Scientist: The target is a TIGR02444 family protein from Hyphomicrobiales, or possibly one domain of it.

Target sequence: MQESSSFWNFSLRFYAAPGVADACLDLQDRFGVDVNILLYLLWQAQRGRRLAKTEVEQLIALSQDWQLHVVRPLRDARRFLKDPGPIWSSPEVASLRQRLKQEELIAEHLQQDAMEAAFSNPGEADDRVVAAKANCEAYAGILKVNFPDQQLATLSASLSRQP

Starting nanobody, numbered sequentially like the target: QVQLVESGGGLVQPRGSLRLSCAASGFGFSSFSMSWYRQAPGKEREMVSTIEARTGKTNYSDSVKGRFTISRDNAKNTVYLHMNSLKPEDTAVYYCNAEIRFSNPWGQGTQVTVSS

The predicted pose of the binder on its target:
């Protein structure tokens, strides 16, 4: 069995659960949410950890340049290549898109490793459902937005179904 | 866990038809785009067709346009590839792929052989 981080393993399982990908993408596309930060907050909530606003700010600060200069450019290229027009529709361009997808995935994994290493035991103990709502609301507050109740409910419900 | 199981392959004569199925389990099927790829002996795996989760938009490689049709049935967690007007160059192992962020699972494949 290949050794992997507990945060990364959480992300693999949680993102595949019904409704979670749609909720994450909606928050990303509407509000600029970094899904890796969101997943970290939900992972810590699963562990019963309610993070302080300052800890969420530290996660954002840690991730900001990596997202801006590595993850987002790779994602933008991958998204463009999904339907790049007739000139760029060859099998070789499709292969390039698949390689970019893999590099984006590696970049996200590296970000998650850095986030996991940044804190040993952040926040304070709290109930999983309370922590999930509080952690997400802290992030939304820093972004100066309100996350839709539907998306929060979807993420909370899916978190409760995790082992 | 996440599983993709292809079926429906076999031996068929030129200009014949086949329907491939990919049964999916262990994830929220309706949320993810699905793709068919194929790999002929000695060649790289190539994209055949995709179907998007949200829009239902389909895409096809030039080599199969007009002959192959991808579809999905979210109630049955199944994606299909309807192959018409088959040619010997369509001979390959056909693989199902789910576009899941953080993974990217593949099936084990189903053999399609079009006799020359």
């Amino acid at each position: 069995m290949q050794e992997s981080s507990s945060f990364w393993n959480f992300s693999l399982r949680f993102y595949a659960a019904p409704g979670v990908a749609d909720a994450c993408l909606d928050l990303q596309d509407r509000f600029g949410v970094d899904v890796n930060i969101l997943l970290y907050l939900l992972w810590q909530a699963q562990r019963g950890r309610r993070l302080a606003k300052t800890e969420v700010e530290q996660l954002i600060a840690l991730s900001q340049d990596w997202q801006l200069h590595v993850v987002r450019p790779l994602r933008d290229a991958r998204r463009f290549l999904k339907d790049p027009g007739p000139i760029w529709s060859s099998p070789e361009v499709a292969s390039l898109r698949q390689r970019l997808k893999q590099e984006e995935l590696i970049a996200e994994h590296l970000q998650q490793d850095a986030m996991e290493a940044a804190f040993s035991n952040p926040g304070e103990a709290d109930d999983r459902v309370v922590a999930a709502k509080a952690n997400c609301e802290a992030y939304a507050g820093i972004l100066k937005v309100n996350f839709p109740d539907q998306q929060l409910a979807t993420l909370s419900a899916s978190l409760s179904r995790q082992p | 866990q996440v599983q993709l199981v292809e079926s429906g392959g076999g031996l068929v004569q030129p200009r014949g038809s086949l329907r491939l199925s990919c049964a999916a389990s262990g994830f929220g099927f309706s949320s993810f785009s699905m793709s068919w790829y194929r790999q002929a002996p000695g060649k790289e795996r190539e994209m055949v067709s995709t179907i998007e989760a949200r829009t239902g938009k389909t895409n096809y490689s030039d080599s199969v346009k007009g002959r192959f049709t991808i579809s999905r049935d979210n109630a049955k967690n199944t994606v299909y590839l309807h192959m018409n007007s088959l040619k010997p160059e369509d001979t390959a192992v056909y693989y199902c792929n789910a576009e899941i962020r953080f993974s990217n699972p593949w099936g084990q494949g189903t053999q399609v052989t079009v006799s020359s």

Colleague: Every structure and binding outcome here comes from computation rather than measurement.

Scientist: The first trial is G28N/I100V. The binder's G28, in CDR1, makes a backbone hydrogen bond with the target's A16, which I100 in CDR3 only grazes. Is the pair tolerated without loss of affinity?

Colleague: No, predicted affinity falls, so the starting nanobody remains the working design. N28 keeps the backbone bond and meets the target's P18, while V100 has no steady contact. The binder's N104 gains a hydrogen bond to the target's Q102, but its S31 loses one to D22. Neither substitution can be blamed individually.

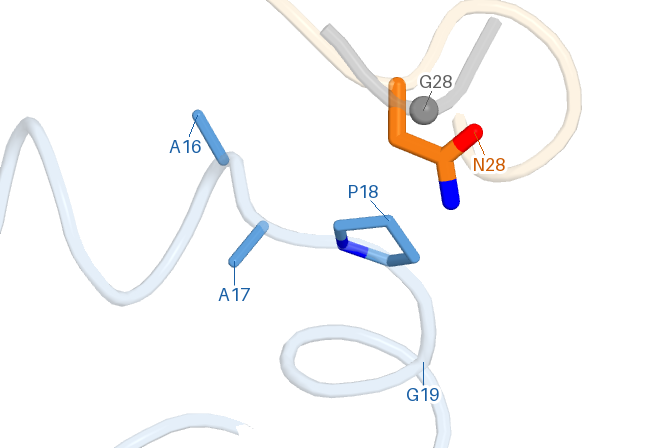
G28N beside the target's A16, A17, P18 and G19, with the old side chain in gray, the new in orange and target residues in blue. Each close-up shows one of several predicted models, with close polar atoms joined by dashes; some don't hold up in repeat predictions, and the text doesn't count them.

Scientist: The binder's E99, in CDR3, lightly touches the target's R97 and K101. How does E99I change binding?

Colleague: It erodes predicted binding severely, leaving no reliable pose. Perhaps this design needs the negative charge near those basic residues, though such faint contacts explain little.

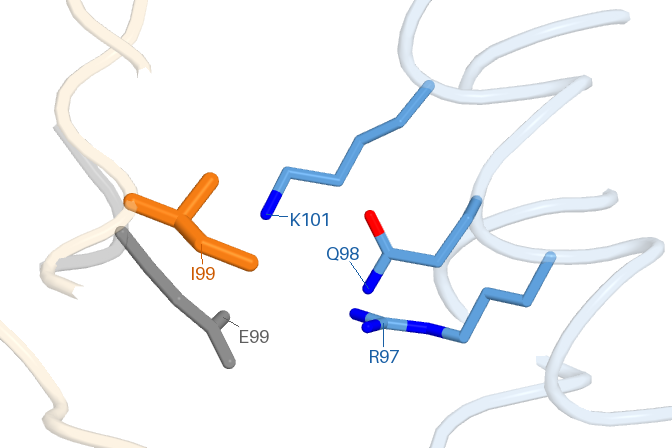
E99I laid onto the earlier pose, near the target's R97, Q98 and K101.

Scientist: I100T changes the binder residue that grazes the target's A16. Would dropping it mean missing a better binder?

Colleague: Yes, it is predicted to bind better and becomes the working design. T100 makes a backbone hydrogen bond to the target's K101. The binder's E46, E99 and N104 gain contacts with the target's P91, R78 and K101 respectively, while its E52 leaves K82 and its R54 loses a salt bridge to D22. A small polar residue may let the loop settle more favorably.

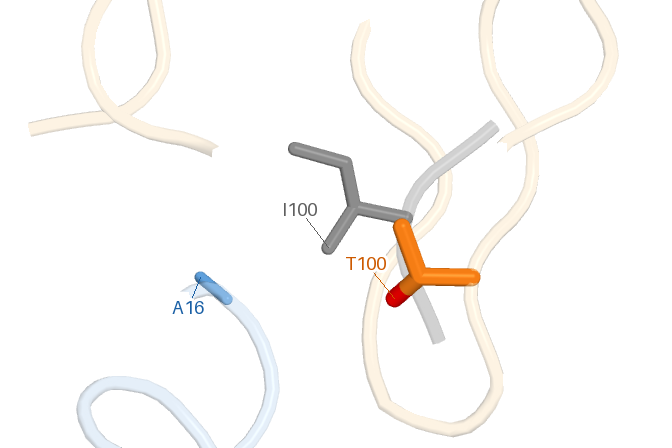
I100T with the target's A16.

Scientist: Next is R101L/F102V, in CDR3. The binder's R101 lies against the target's Y15 and V35, hydrogen-bonds to Q28 and forms a salt bridge with E108, despite the like charge of R75 nearby. The binder's F102 nestles among W8, S11, Y15 and L39. Does the pair strengthen or weaken the complex?

Colleague: It greatly weakens the modelled complex, and no dependable pose emerges. Removing both the arginine's polar bonds and the aromatic ring probably costs too much anchoring.

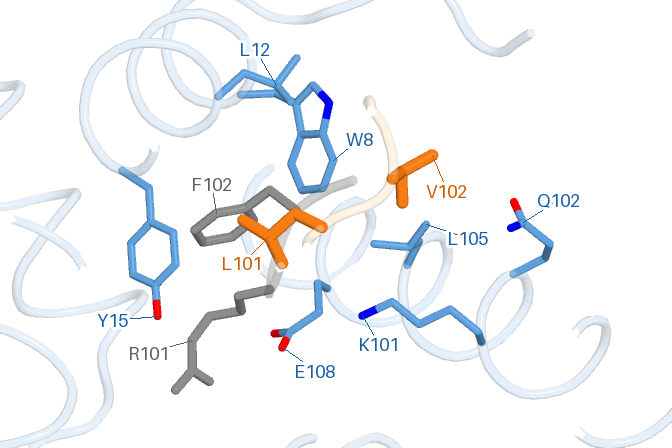
R101L/F102V laid onto the earlier pose, near the target's W8, L12, Y15 and E108.

Scientist: In T55D/T100N, the binder's T55 in CDR2 has no steady contact, and T100 has its backbone bond to the target's K101. Does this strengthen binding?

Colleague: Yes, predicted binding strengthens, and both substitutions enter the working design. N100 keeps that bond and rests against the target's Y15, while D55 still has no steady partner. The binder's F27 and R54 reach the target's R13 and L25, but its G28, S31 and F32 lose interactions with A16, D22 and Y15. The asparagine's new contact may help, though its share isn't isolated.

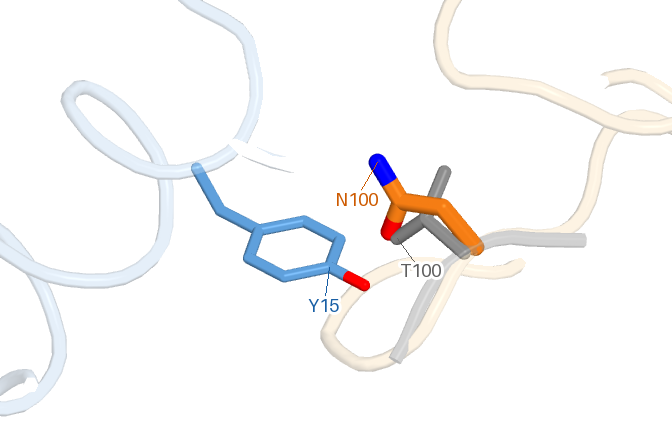
T100N with the target's Y15.

Scientist: The binder's F102 still sits among the target's W8, S11, Y15 and L39. Is F102M tolerated?

Colleague: No, predicted affinity drops. Methionine reaches the same residues, so the likely difference is fit: a flat, rigid ring may suit this aromatic pocket better than a flexible chain.

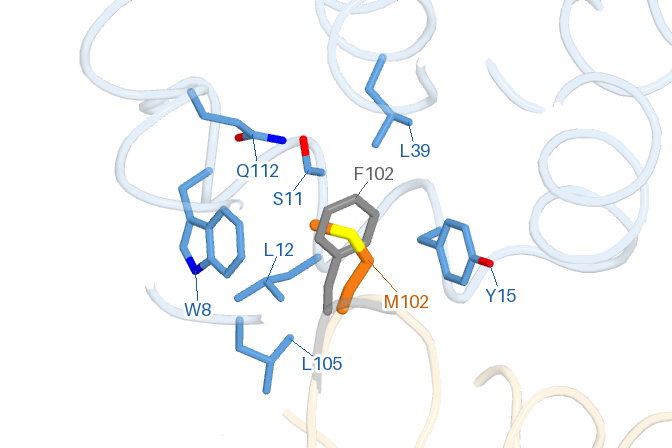
F102M among the target's W8, S11, L12, Y15 and L39.

Scientist: The binder's N97, at the base of CDR3, just brushes the target's Q98. What does N97V do to binding?

Colleague: It leaves predicted binding about as is, and isn't carried forward. Valine makes no steady contact, which suggests that the light touch contributes little.

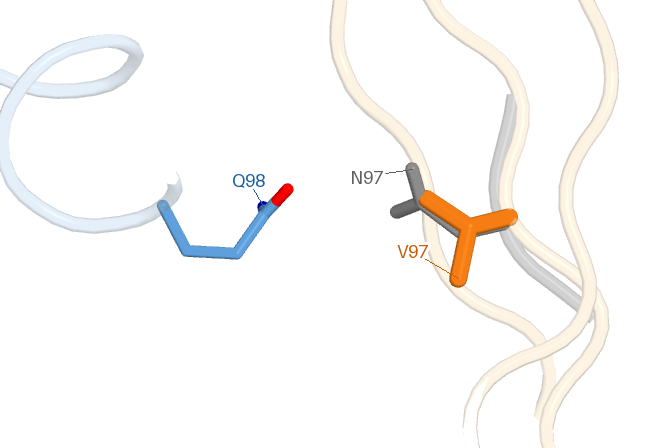
N97V near the target's Q98.

Scientist: R101W replaces the binder arginine that lies on the target's Y15 and V35 and bonds to Q28 and E108. Would skipping it cost us a better binder?

Colleague: No, predicted binding declines sharply. Tryptophan touches the target's Y15, L25, Q28, V35, R75 and E108, and the binder's F102 adds L12, but the hydrogen bond and salt bridge are gone. Filling the space apparently cannot replace those polar interactions.

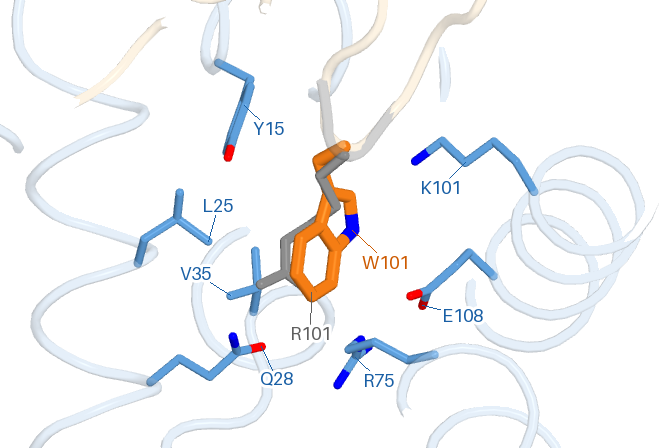
R101W among the target's Y15, L25, Q28, V35, R75 and E108.

Scientist: Now G28A/E99I. In this working design, the binder's G28 only skims the target's A16, while E99 forms salt bridges with R78 and R97 and leans on K101. Is the complex stronger or weaker?

Colleague: It is predicted to be stronger, and the pair joins the working design. A28 still skims A16, but the pose shifts and I99 lies along the target's K101, Q102 and L105. The binder's S33 now hydrogen-bonds to K101, its S35 hydrogen-bonds to Q98, and its T50 touches Q98 too. Its F27, Y37 and E46 lose their holds on R13, Q98 and P91.

Isoleucine plausibly suits the leucine and the nonpolar stems of lysine and glutamine. Yet E99I alone fares very poorly in the starting design, so its effect seems to depend on the accompanying residues at binder positions 28, 55 or 100.

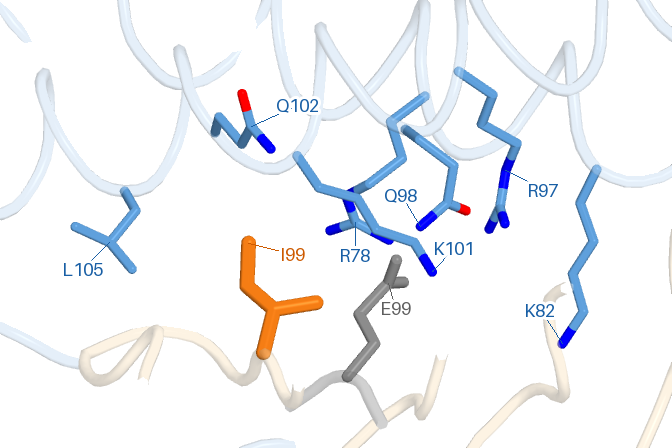
E99I with the target's R78, R97, K101, Q102 and L105.

Scientist: For F32L/N104R, the binder's F32 in CDR1 is in faint contact with the target's A16, and N104 in CDR3 with Q102 and L105. Does binding get stronger?

Colleague: No, it is predicted to be far weaker, with no trustworthy pose. Those slight contacts don't explain it. The phenylalanine might support the loops, or the arginine might crowd the target.

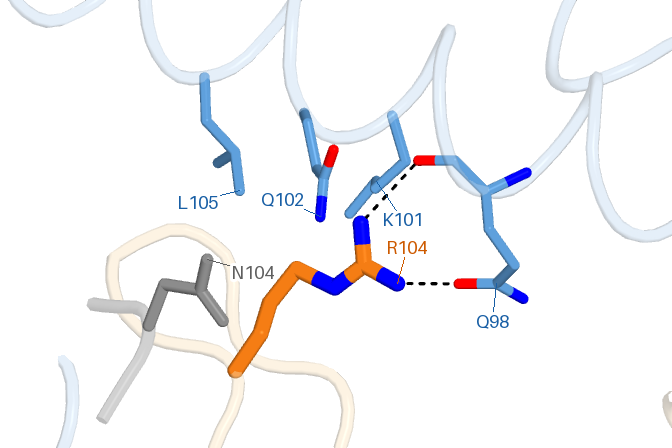
N104R near the target's Q98, K101, Q102 and L105.

Scientist: S35R/N100D alters the binder's S35, which hydrogen-bonds to the target's Q98, and N100, which rests on Y15. Does affinity hold up?

Colleague: No, predicted affinity falls steeply and the pose is uncertain. Arginine may be too long for the serine's place, and aspartate adds a charge beside an aromatic ring. Either could be responsible.

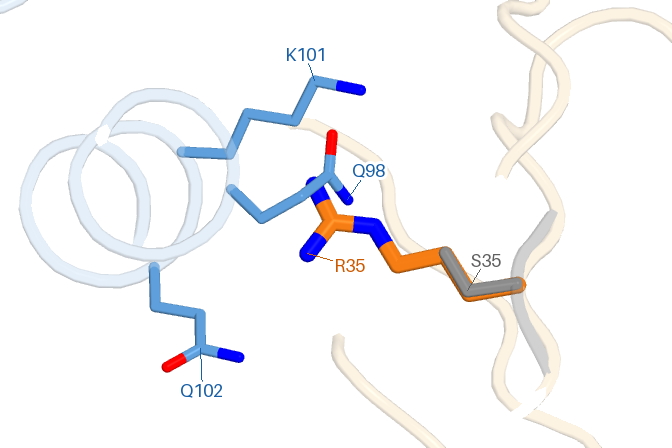
S35R laid onto the earlier pose, near the target's Q98, K101 and Q102.

Scientist: The binder's S103, in CDR3, sits against the target's L12. How does S103R affect binding?

Colleague: It erodes predicted binding badly. Arginine still touches L12, and the binder's F102 and M47 gain contacts with the target's L12 and A94. However, the binder's R54, K57 and R101 lose polar bonds to D22, the K82 backbone and Y15. The larger side chain may nudge the whole binder out of position.

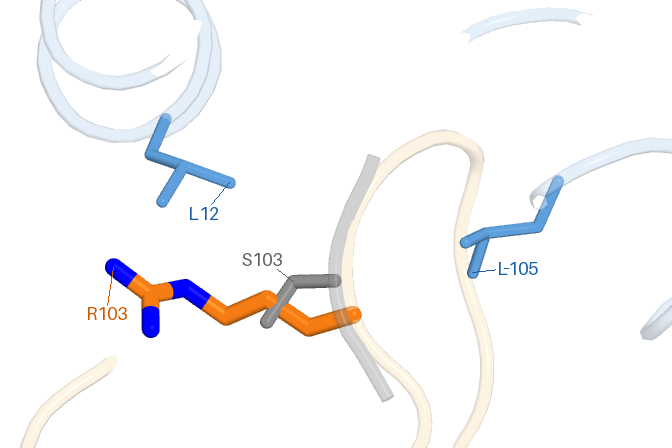
S103R beside the target's L12 and L105.

Scientist: N100M replaces the binder asparagine resting on the target's Y15. Would leaving it out mean missing an improvement?

Colleague: No, predicted binding is much worse. Methionine meets the target's A16 instead, and the pose shifts. The binder's A28 reaches P18 and its F32 reaches Y15 and A21, but S33, S35 and T50 lose their grip on the target's K101 and Q98. That trade suggests a compact polar residue positions the binder better.

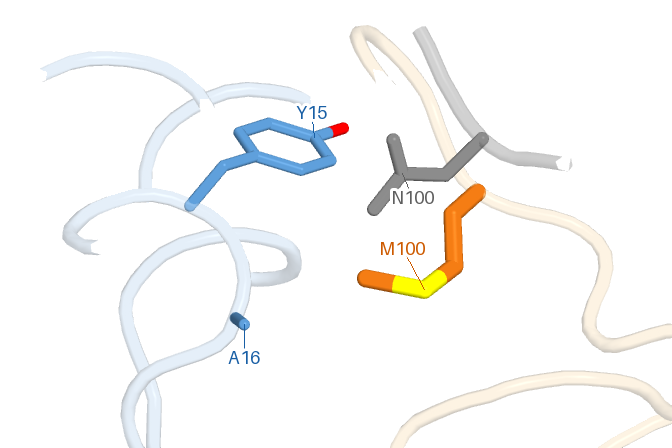
N100M near the target's Y15 and A16.

Scientist: What about D55W/S103W? The binder's D55 now forms a salt bridge with the target's K82, and S103 touches L12. Does this strengthen or weaken the complex?

Colleague: It weakens the predicted complex greatly. The tryptophans touch the same partners, but the salt bridge disappears, as do hydrogen bonds from the binder's S35 and R101 to the target's Q98 and Y15. Bulk at position 103 is again a suspect, though the lost charge may matter too.

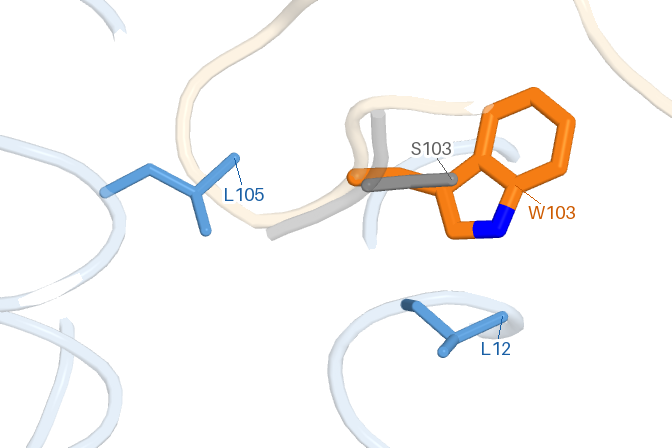
S103W beside the target's L12 and L105.

Scientist: N100R/F102P changes the binder's N100, on the target's Y15, and F102, now among W8, S11, Y15, V35 and L39. Does it improve binding?

Colleague: No, predicted binding is much weaker, without a convincing pose. Proline removes the aromatic ring and constrains the backbone, while arginine adds length and charge, so both could disrupt CDR3.

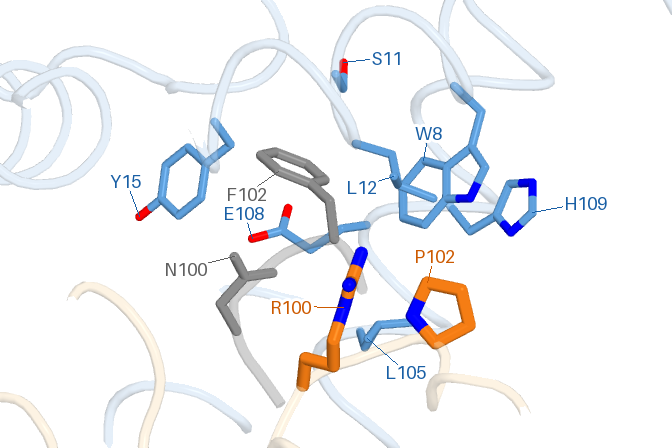
N100R/F102P laid onto the earlier pose, near the target's W8, S11, L12 and Y15.

Scientist: The binder's T50, in CDR2, rests against the target's Q98. Is T50L tolerated?

Colleague: No, predicted affinity suffers heavily. The binder takes a different pose, with L50 against the target's N9. Leucine may simply not fit beside Q98.

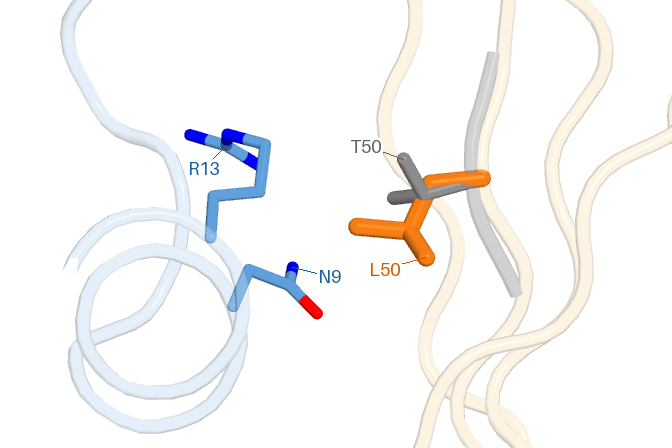
T50L with the old binder laid onto the new pose, near the target's N9 and R13.

Scientist: F102I replaces the binder's ring among the target's W8, S11, Y15, V35 and L39. What happens to binding?

Colleague: Predicted binding erodes severely. Isoleucine keeps most of those neighbors and adds L12, but misses V35, and the binder's R101 loses its hydrogen bond to the target's Y15. As with methionine, being hydrophobic seems insufficient without the ring's shape.

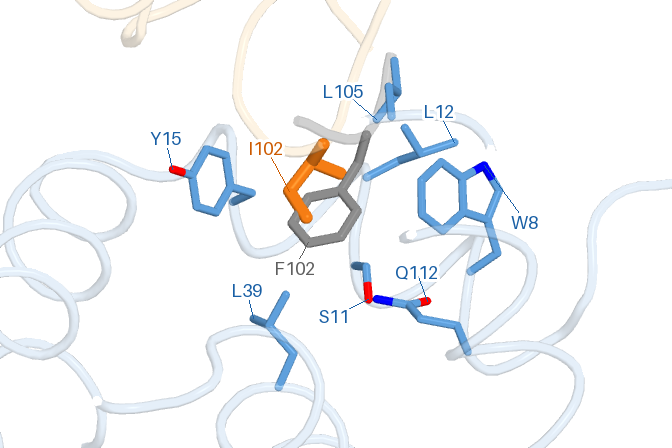
F102I among the target's W8, S11, L12, Y15 and L39.

Scientist: Consider S33F/R101E. The binder's S33, in CDR1, hydrogen-bonds to the target's K101. The binder's R101 hydrogen-bonds to Y15 and Q28, touches V35 and pairs with E108, close to R75. Would dropping this pair lose a better binder?

Colleague: No, predicted binding declines drastically, with no reliable pose. Glutamate might suit the target's R75, but it likely repels E108, and phenylalanine cannot make the serine's hydrogen bond. Their effects can't be separated here.

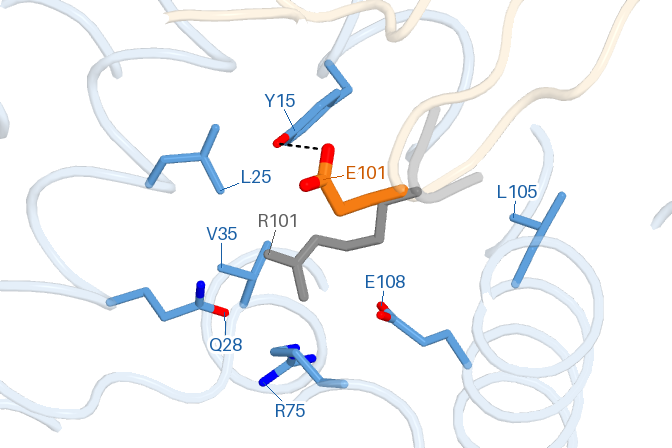
R101E among the target's Y15, Q28, V35, R75 and E108.

Scientist: Which design comes out best overall?

Colleague: The working design carrying G28A/T55D/E99I/I100N. It is predicted to bind far better than the start, with a confidently modelled interface.

Its sequence is: QVQLVESGGGLVQPRGSLRLSCAASGFAFSSFSMSWYRQAPGKEREMVSTIEARDGKTNYSDSVKGRFTISRDNAKNTVYLHMNSLKPEDTAVYYCNAINRFSNPWGQGTQVTVSS

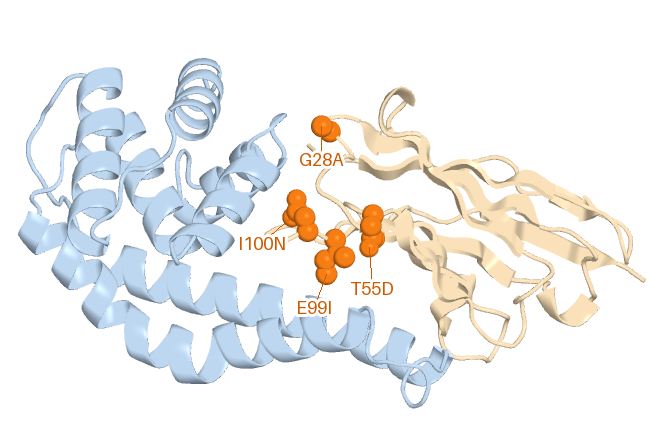
The final complex, with the target in pale blue, the binder in pale orange and side chains that differ from the start as orange spheres.

Scientist: What does this target want from a binder?

Colleague: The predictions favor a CDR3 anchored by an aromatic F102 in the target's pocket of W8, S11, Y15, V35 and L39, and by R101 bonding to the target's Y15, Q28 and E108. Around these, they favor a compact polar residue at binder position 100 and a small one at 103. Isoleucine at 99 suits the target's K101, Q102 and L105, but is favored only alongside the other retained substitutions.

The binder's small, polar S33, S35 and T50 hold the target's K101 and Q98. CDR2 adds complementary charges, with E52 pairing with the target's R97 and K101, R54 with D22, and D55 with K82, though no trial isolates their value.

The predictions argue against replacing either anchor, and against larger side chains at binder positions 50, 100 and 103, even when these bring new contacts.